Our target was the 2-keto-4-pentenoate hydratase of an unclassified Achromobacter, possibly just one domain of it, and our binder was an 89-residue miniprotein. All the structures and binding effects I describe were computed, and none was measured.

Here is the target: MVRVEPEIAFELAHDLPARDEPYSHAEIDAAITGARLALEVLGCRYAAPEHASLPELLADHMFNAGLVLGPRIASPDAAPANMAITLSVDGAEVEQHAGIHPNGHAKAGLYWLANFLREQGLGLTAGQHVITGSYAGYLDVPANRDVELAYGDLGILKVRFSFR

And here is the starting design: MSFEELVERAFEILDKAEKNNEPPTEEQQEVVQEALRQKLISRLSPQGKRGTINAHKAQRFVEAIDDRKKRGMSEDDVEFLREALEAFQ

The two are predicted to dock like this:
């Protein structure tokens, strides 16, 4: 089983470097290429997560998670606060979750991060992806099977995790 | 104080609090929180290019640190902060 989190990813088209003035939402919006369905892959490092504390999980997942990019959504604003997350395996629906964004808005974390980094003398770099929170916590999906995740009306992310 | 000295001091404060079964003072707590903040910032540095940042988890981590700074520390908070500090080693 592979542990995953269904999220939205934003890609930076331009740097958002450190500066003294806050970035407006419009400035941040202008710096992204667009948004995609995304799946954060939590990996096998914590196959027994009861052995890892919450601080350990948060620190590890901020930078060590894999990313599966799905199709582009209609606009960076298309993701609703709530949408069903439907898991299908080999063409058969196996689970459905009432998906809820943890911040109520898919871009909220991006806006926070850009200004948090700016305040620290850091920035975001063109080409980076920013994922902003799972709609359904985490899901365990089978390896070596055709997995589909439907994100409400936004589209379907298709993936197959191959392990040898 | 260097970053490494700050981290070492933070561990000493947490060890002392646990050994003595007493919460850190407000001043000692600030040292621990600054060590954690500096650890997070070092992981967010653009010098080592990283492909993906999880903004929600970063925000939750900062908020958890800030919440404990504002409300003071219990014994459970000392354990939480030690685990957080260790997670960035």
């Amino acid at each position: 089983m592979v542990r995953v989190e269904p999220e939205i990813a934003f890609e930076l088209a331009h740097d958002l470097p450190a500066r003294d003035e806050p970035y407006s939402h419009a400035e941040i919006d202008a710096a992204i290429t667009g948004a995609r369905l995304a799946l954060e892959v939590l990996g096998c490092r914590y196959a027994a997560p009861e052995h890892a504390s919450l601080p350990e999980l948060l620190a590890d997942h901020m930078f060590n998670a894999g990313l599966v990019l799905g199709p582009r959504i209609a606009s960076p604003d298309a993701a609703p606060a709530n949408m069903a997350i439907t898991l299908s395996v080999d063409g058969a629906e196996v689970e459905q979750h009432a998906g809820i964004h943890p911040n109520g808005h898919a871009k909220a974390g991006l806006y926070w991060l850009a200004n948090f980094l700016r305040e620290q003398g850091l920035g975001l770099t063109a080409g980076q992806h920013v994922i902003t929170g799972s709609y359904a916590g985490y899901l365990d999906v089978p390896a070596n099977r055709d997995v589909e995740l439907a994100y409400g009306d936004l589209g379907i992310l298709k993936v197959r995790f191959s392990f040898r | 104080m260097s970053f490494e000295e700050l981290v070492e001091r933070a561990f000493e404060i947490l060890d002392k609090a646990e050994k003595n079964n007493e919460p850190p003072t407000e001043e000692q707590q600030e040292v621990v929180q600054e060590a954690l903040r500096q650890k997070l910032i070092s992981r967010l540095s653009p010098q080592g290019k990283r492909g993906t940042i999880n903004a929600h988890k970063a925000q939750r981590f900062v908020e958890a640190i800030d919440d404990r700074k504002k409300r003071g520390m219990s014994e459970d908070d000392v354990e939480f902060l030690r685990e957080a500090l260790e997670a960035f080693q």

The binder laid a short strand along one of the target's strands, with G51 and I53 making backbone hydrogen bonds to target H129 and I131. Just past that strand, binder A55 also bonded to the I131 backbone, and K57 formed salt bridges with target E5 and E40.

Around this pairing, the binder's helices covered a largely hydrophobic surface. Helix 2 reached target M62, F63, F116 and L122, helix 3 lay across target W112, and helix 4 rested near target P55.

## Trial 1: A58S and V78L

The first pair of mutations, A58S and V78L, was predicted to be helpful. Position 58, in helix 3, sat against target W112 as either alanine or serine, so a small polar group seemed acceptable beside that ring. Position 78, in helix 4, had no lasting contact with the target before or after. Elsewhere, binder I41 picked up target F116, and K57 picked up target M62. The helices may have settled more closely, though I could not credit either mutation alone. This design became the current lead.

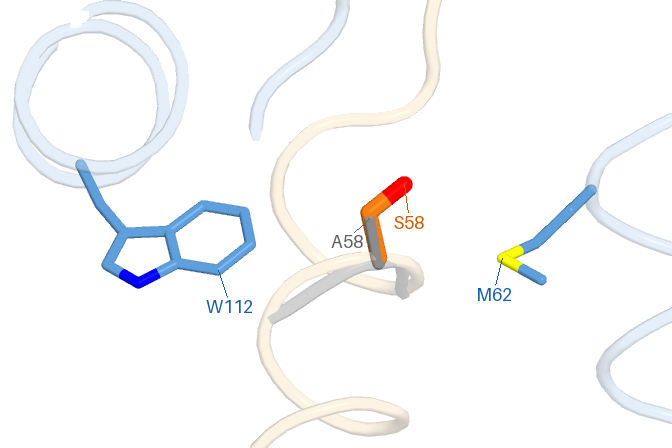
A58S is shown with target M62 and W112, with the old side chain in gray, the new one in orange and target residues in blue. Only one of the repeated predictions is pictured each time, with dashes for its possible hydrogen bonds; the text goes by what most predictions agree on, which may be fewer bonds.

## Trial 2: L81V

L81V, in helix 4, was expected to hurt, and it was dropped. Neither residue held a contact with the target, yet binder L40 lost target F116 and A84 lost target P55. Valine is shorter than leucine and less comfortable in a helix, so it may have weakened the binder's own support for those contacts.

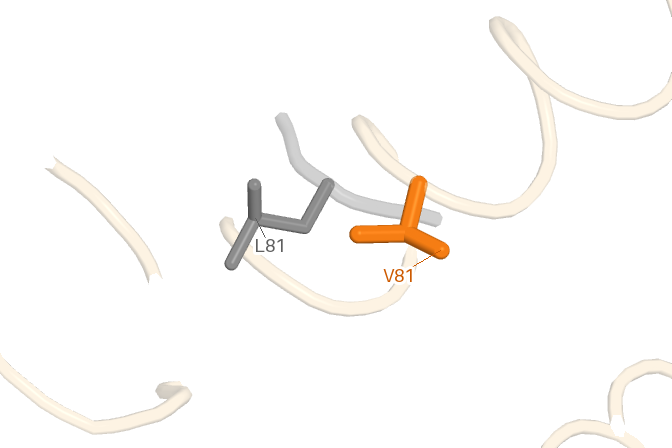
L81V is shown with no target residue near enough to draw.

## Trial 3: L40F and L44H

With L40F and L44H in helix 2, the design was inferior by the score. F40 touched target M62 and F116, just as the leucine had. L44 had only grazed target L117, and H44 grazed target Q128 instead. The contacts gained in trial 1 disappeared, as did that between binder A84 and target P55. The extra bulk at 40 or the polarity at 44 could have unsettled this hydrophobic patch. The current lead stayed.

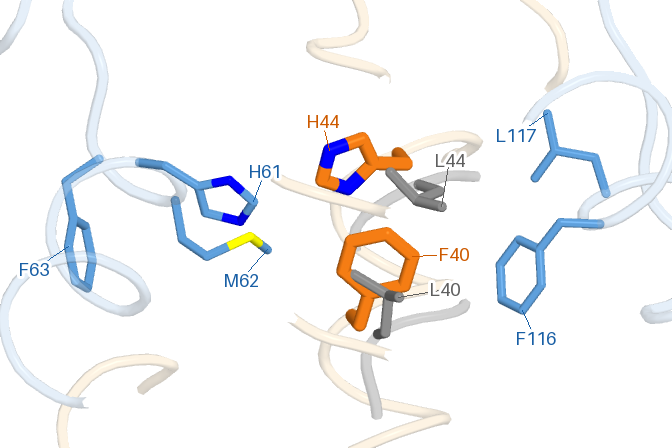
L40F and L44H are shown with target H61, M62, F63, F116 and L117.

## Trial 4: A84V

A84V was computed to be unfavorable and was not kept. Both side chains rested on target P55 from helix 4, and the contacts offered no explanation. Perhaps the branched valine crowded the proline or suited the helix less well.

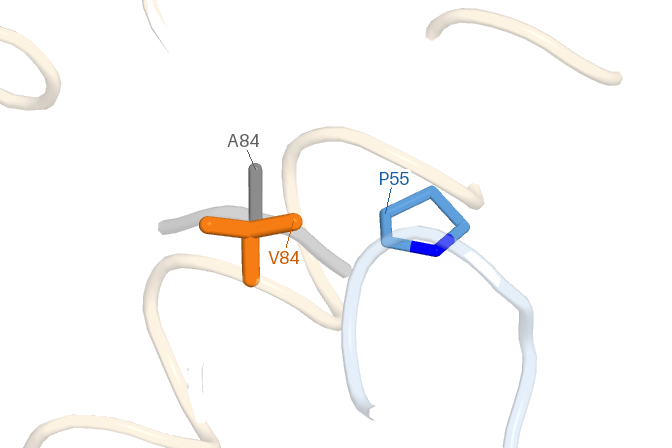
A84V is shown with target P55.

## Trial 5: S42H and S45Q

Combining S42H with S45Q gave a design that was superior by the score. Position 42, in helix 2, made no persistent contact with the target either way. Position 45, in the loop that follows, brushed target L122 as both serine and glutamine. Longer side chains might cover this edge of the site better, but the contacts did not show why the pair won. Both mutations entered the current lead.

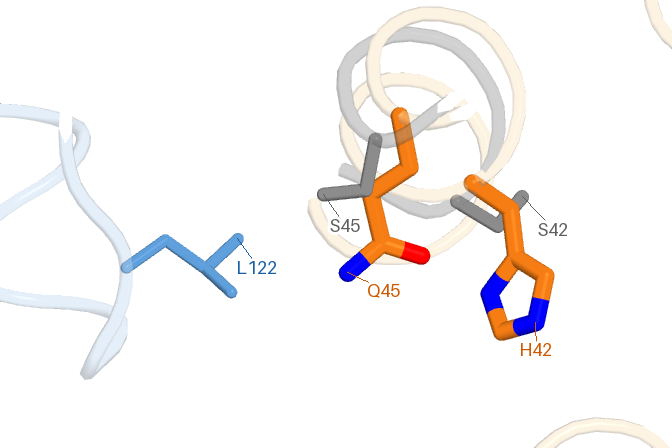
S45Q and S42H are shown with target L122.

## Trial 6: T52A and D77E

T52A together with D77E was predicted to be very harmful. From the binder's strand, T52 had nestled against target L67, H129 and I131, whereas alanine only skimmed the first two. Position 77, in helix 4, stayed out of steady contact. Hydrogen bonds that the current lead had acquired were also lost, from binder Q38 to target Q120 and from the backbone of binder G48 to target Q128. Threonine suits strands, so its removal was a plausible cause, but it was not the only change. The pair was discarded.

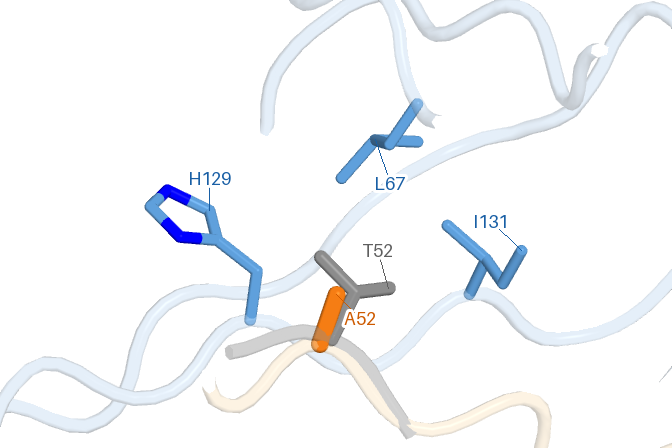
T52A is shown with target L67, H129 and I131.

## Trial 7: D77E

On its own, D77E was computed to be strongly unfavorable, and it too was discarded. The same hydrogen bonds from binder Q38 and G48 vanished, although neither acid at 77 engaged the target. One added methylene may have disturbed the binder's own structure, but the contacts left the mechanism open. This also meant that trial 6 could not be pinned on T52A.

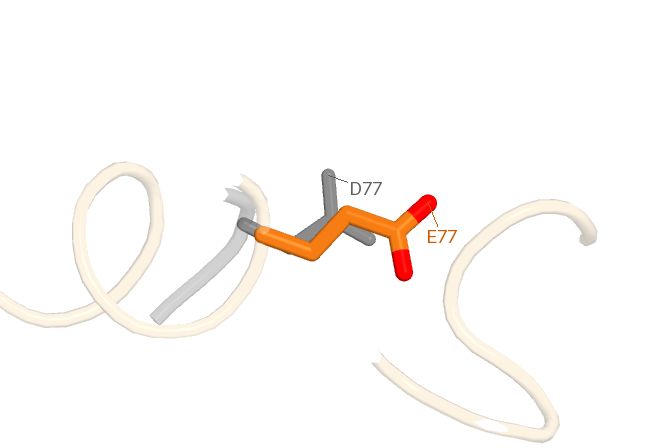
D77E is shown with the old binder laid onto the new pose and no target residue close enough to draw.

## Trial 8: Q38K and D77E

Pairing Q38K with D77E left the design far inferior by the score. In helix 2, lysine gave up the glutamine's hydrogen bond to target Q120 and found no other partner, while E77 again made no stable contact. Binder K57 and R60 gained target L58, and K57 bonded to target H61, without rescuing the design. Since D77E had been so costly alone, the effect of Q38K remained unknown. The current lead was unchanged.

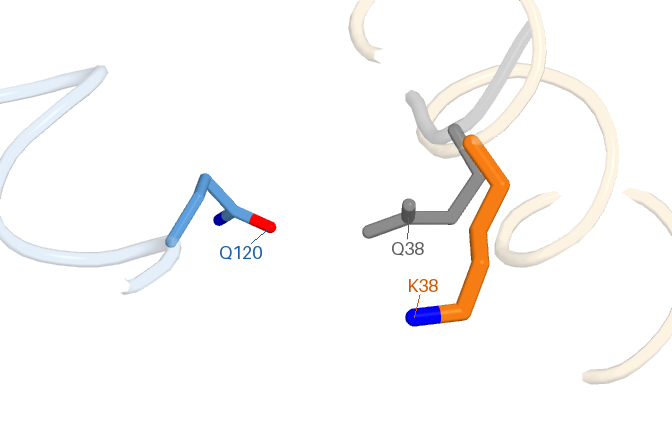
Q38K is shown with target Q120.

## Trial 9: L40F and Q59R

The combination of L40F and Q59R was expected to hurt badly. This time F40 left target M62 and F116 for F63, while position 59, in helix 3, stayed on target W112. Binder Q38 and H56 lost their hydrogen bonds to target Q120 and N103, and T52 slipped off target H129. Both designs containing F40 had now fallen behind, hinting that the ring fitted poorly, although it was never tried alone. Neither mutation was kept.

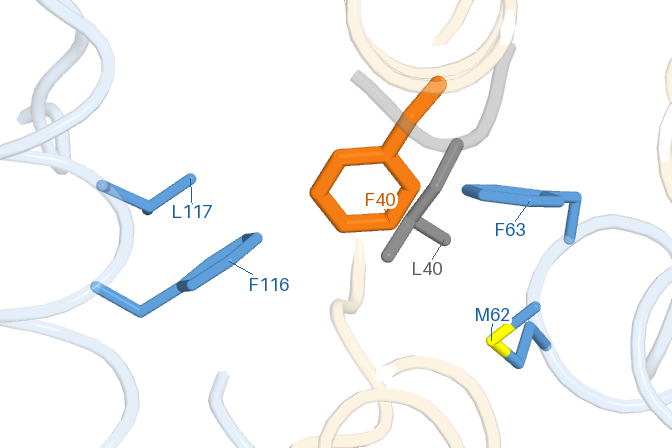
L40F is shown with target M62, F63, F116 and L117.

## Trial 10: I41A

I41A, in helix 2, was computed to be favorable. Alanine kept target F116 and Q120 but released L122, which binder H42 took over. Binder R37 reached target F116, and Q38 added a hydrogen bond to the backbone of target Q120, although the bond from binder G48 to target Q128 was lost. My reading was that a smaller side chain let the helix sit closer and brought its neighbors into play. This became the current lead.

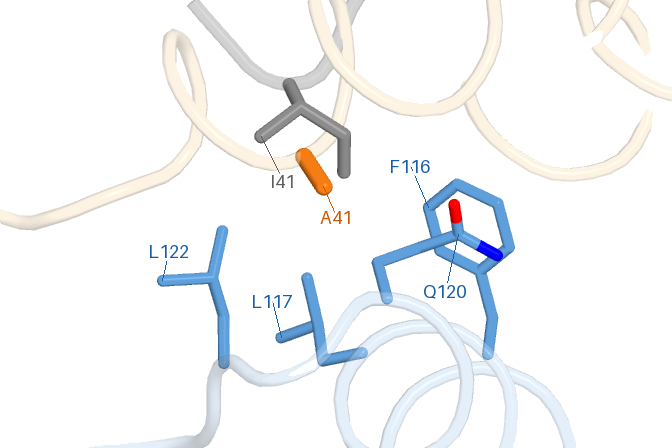
I41A is shown with target F116, L117, Q120 and L122.

## Trial 11: N54H

For N54H, in the binder's strand, the prediction was a large harmful effect. Histidine preserved the hydrogen bond to target E40 and the contact with I131. It also pressed against E40 and M62 and bonded to the M62 backbone. However, binder Q38 lost its bonds to target Q120, and F61 came off target M62. The larger ring may have gained local contacts by displacing the rest of the binder. Asparagine stayed.

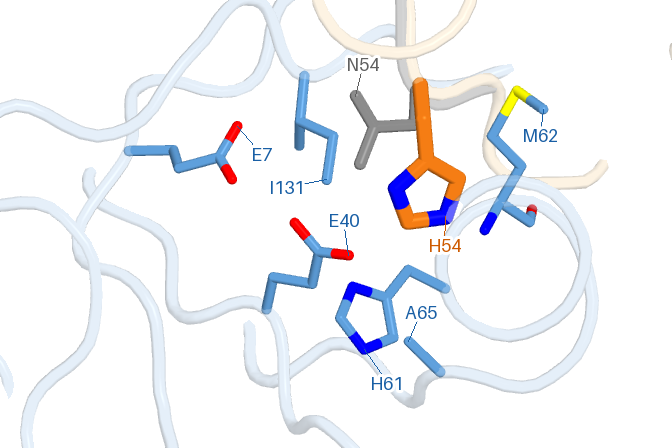
N54H is shown with target E7, E40, H61, M62, A65 and I131.

## Trial 12: R43P and A55N

R43P with A55N was far inferior by the score, and the binder could not be placed reliably. In the current lead, R43 lay on target F63, and A55 tucked against target G109 and L113 while bonding to the I131 backbone. Proline could have disrupted helix 2, and asparagine could have overfilled the space at 55. With no trustworthy structure, these remained guesses, and the pair was dropped.

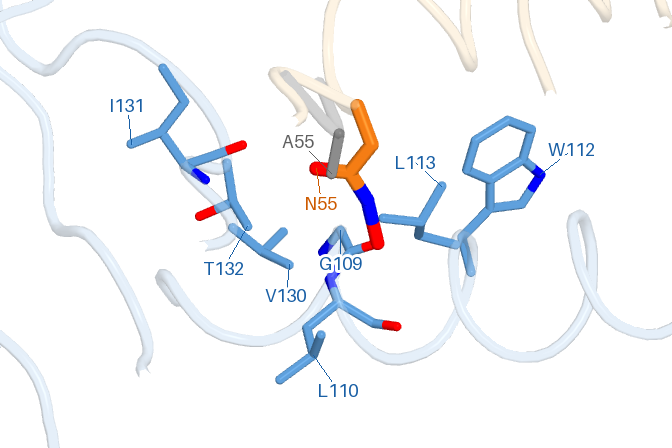
A55N is shown with target G109, L110, W112, L113, V130, I131 and T132.

## Trial 13: F61M and E83Y

F61M and E83Y were together predicted to be highly harmful. In helix 3, F61 had covered target P55, L58 and M62, whereas methionine shifted to L57, L58 and H61. In helix 4, E83 had hydrogen bonded to target S53, whereas tyrosine merely brushed M62. Binder Q38 again lost target Q120, and K57 lost target M62. Giving up either the flat ring or the polar bond could have mattered. The current lead stood.

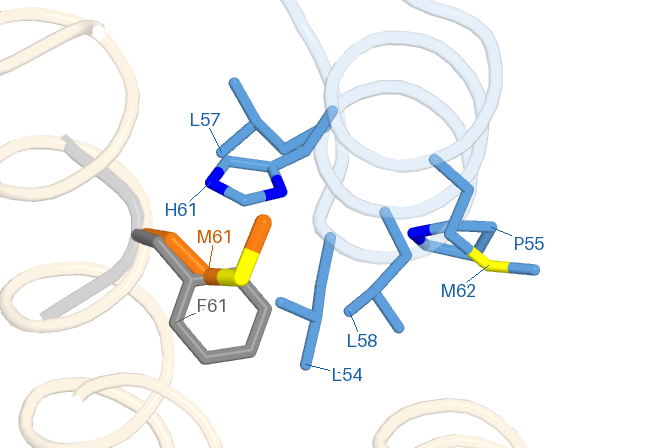
F61M is shown with target L54, P55, L57, L58, H61 and M62.

## Trial 14: P46R

P46R was predicted to be harmless, with no real gain, so it was not adopted. The loop proline had leaned on target Q128, and arginine found no regular partner. Binder Q47 gained target F63, while L40 lost target M62 and Q38 lost its bonds to target Q120. Those bonds had also vanished in several poor designs, but here they seemed dispensable.

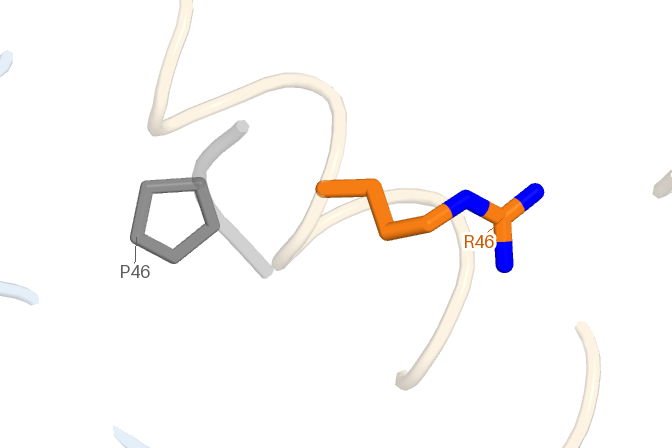
P46R is shown with the old binder laid onto the new pose and no target residue within drawing range.

## Trial 15: Q59R

Q59R alone was about level by the score and was left out. Arginine lay on target W112 as glutamine had, presumably because either long side chain can stretch along the ring. That pointed toward L40F as the trouble in trial 9, with the caveat that the current lead had since acquired I41A.

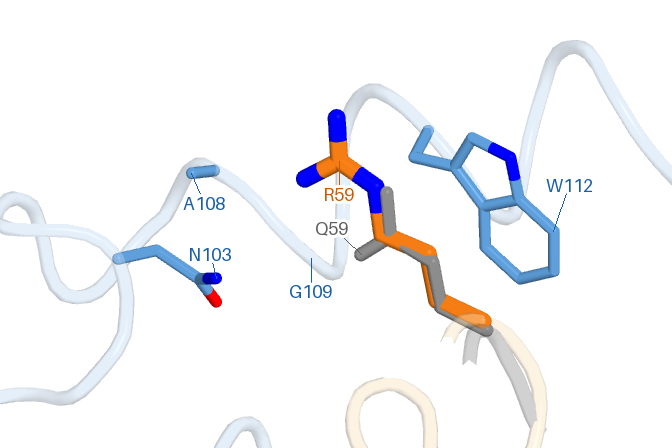
Q59R is shown with target N103, A108, G109 and W112.

## What the predictions favored

The best design came from trial 10 and carried I41A, S42H, S45Q, A58S and V78L. It was far superior to the start by the score, and its predicted interface was confident.

Its sequence was: MSFEELVERAFEILDKAEKNNEPPTEEQQEVVQEALRQKLAHRLQPQGKRGTINAHKSQRFVEAIDDRKKRGMSEDDLEFLREALEAFQ

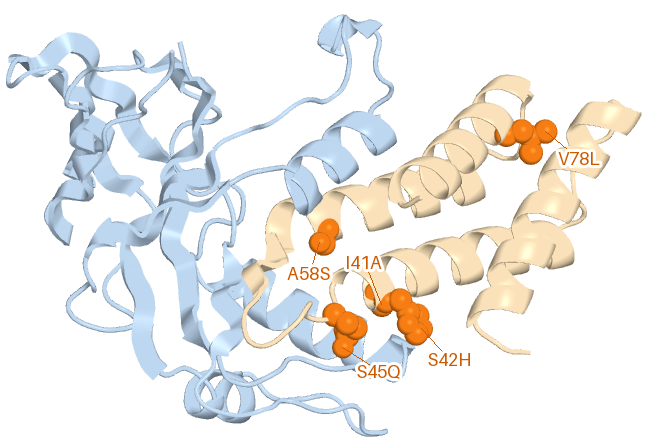
The whole final complex is shown with the target in pale blue, the binder in pale orange and the side chains that differ from the start as orange spheres.

The predictions favored a binder that kept its strand paired with target H129 and I131, with a compact asparagine at 54 facing target E40. The best design also retained a small A55 and the positive K57 beside the target's acids, though neither was tested separately. Binder L40, F61, V62 and F88 covered the hydrophobic surface around target M62 and F116.

Small side chains were favored at binder positions 41 and 84, while 59 accepted either glutamine or arginine. H42 and Q45, adopted as a pair, ended up against target L122. The predictions argued against more bulk at 54 and probably at 40, and against the pairs that replaced R43 and A55 or F61 and E83. They also favored leaving binder D77 and L81 alone, even though neither held a contact with the target.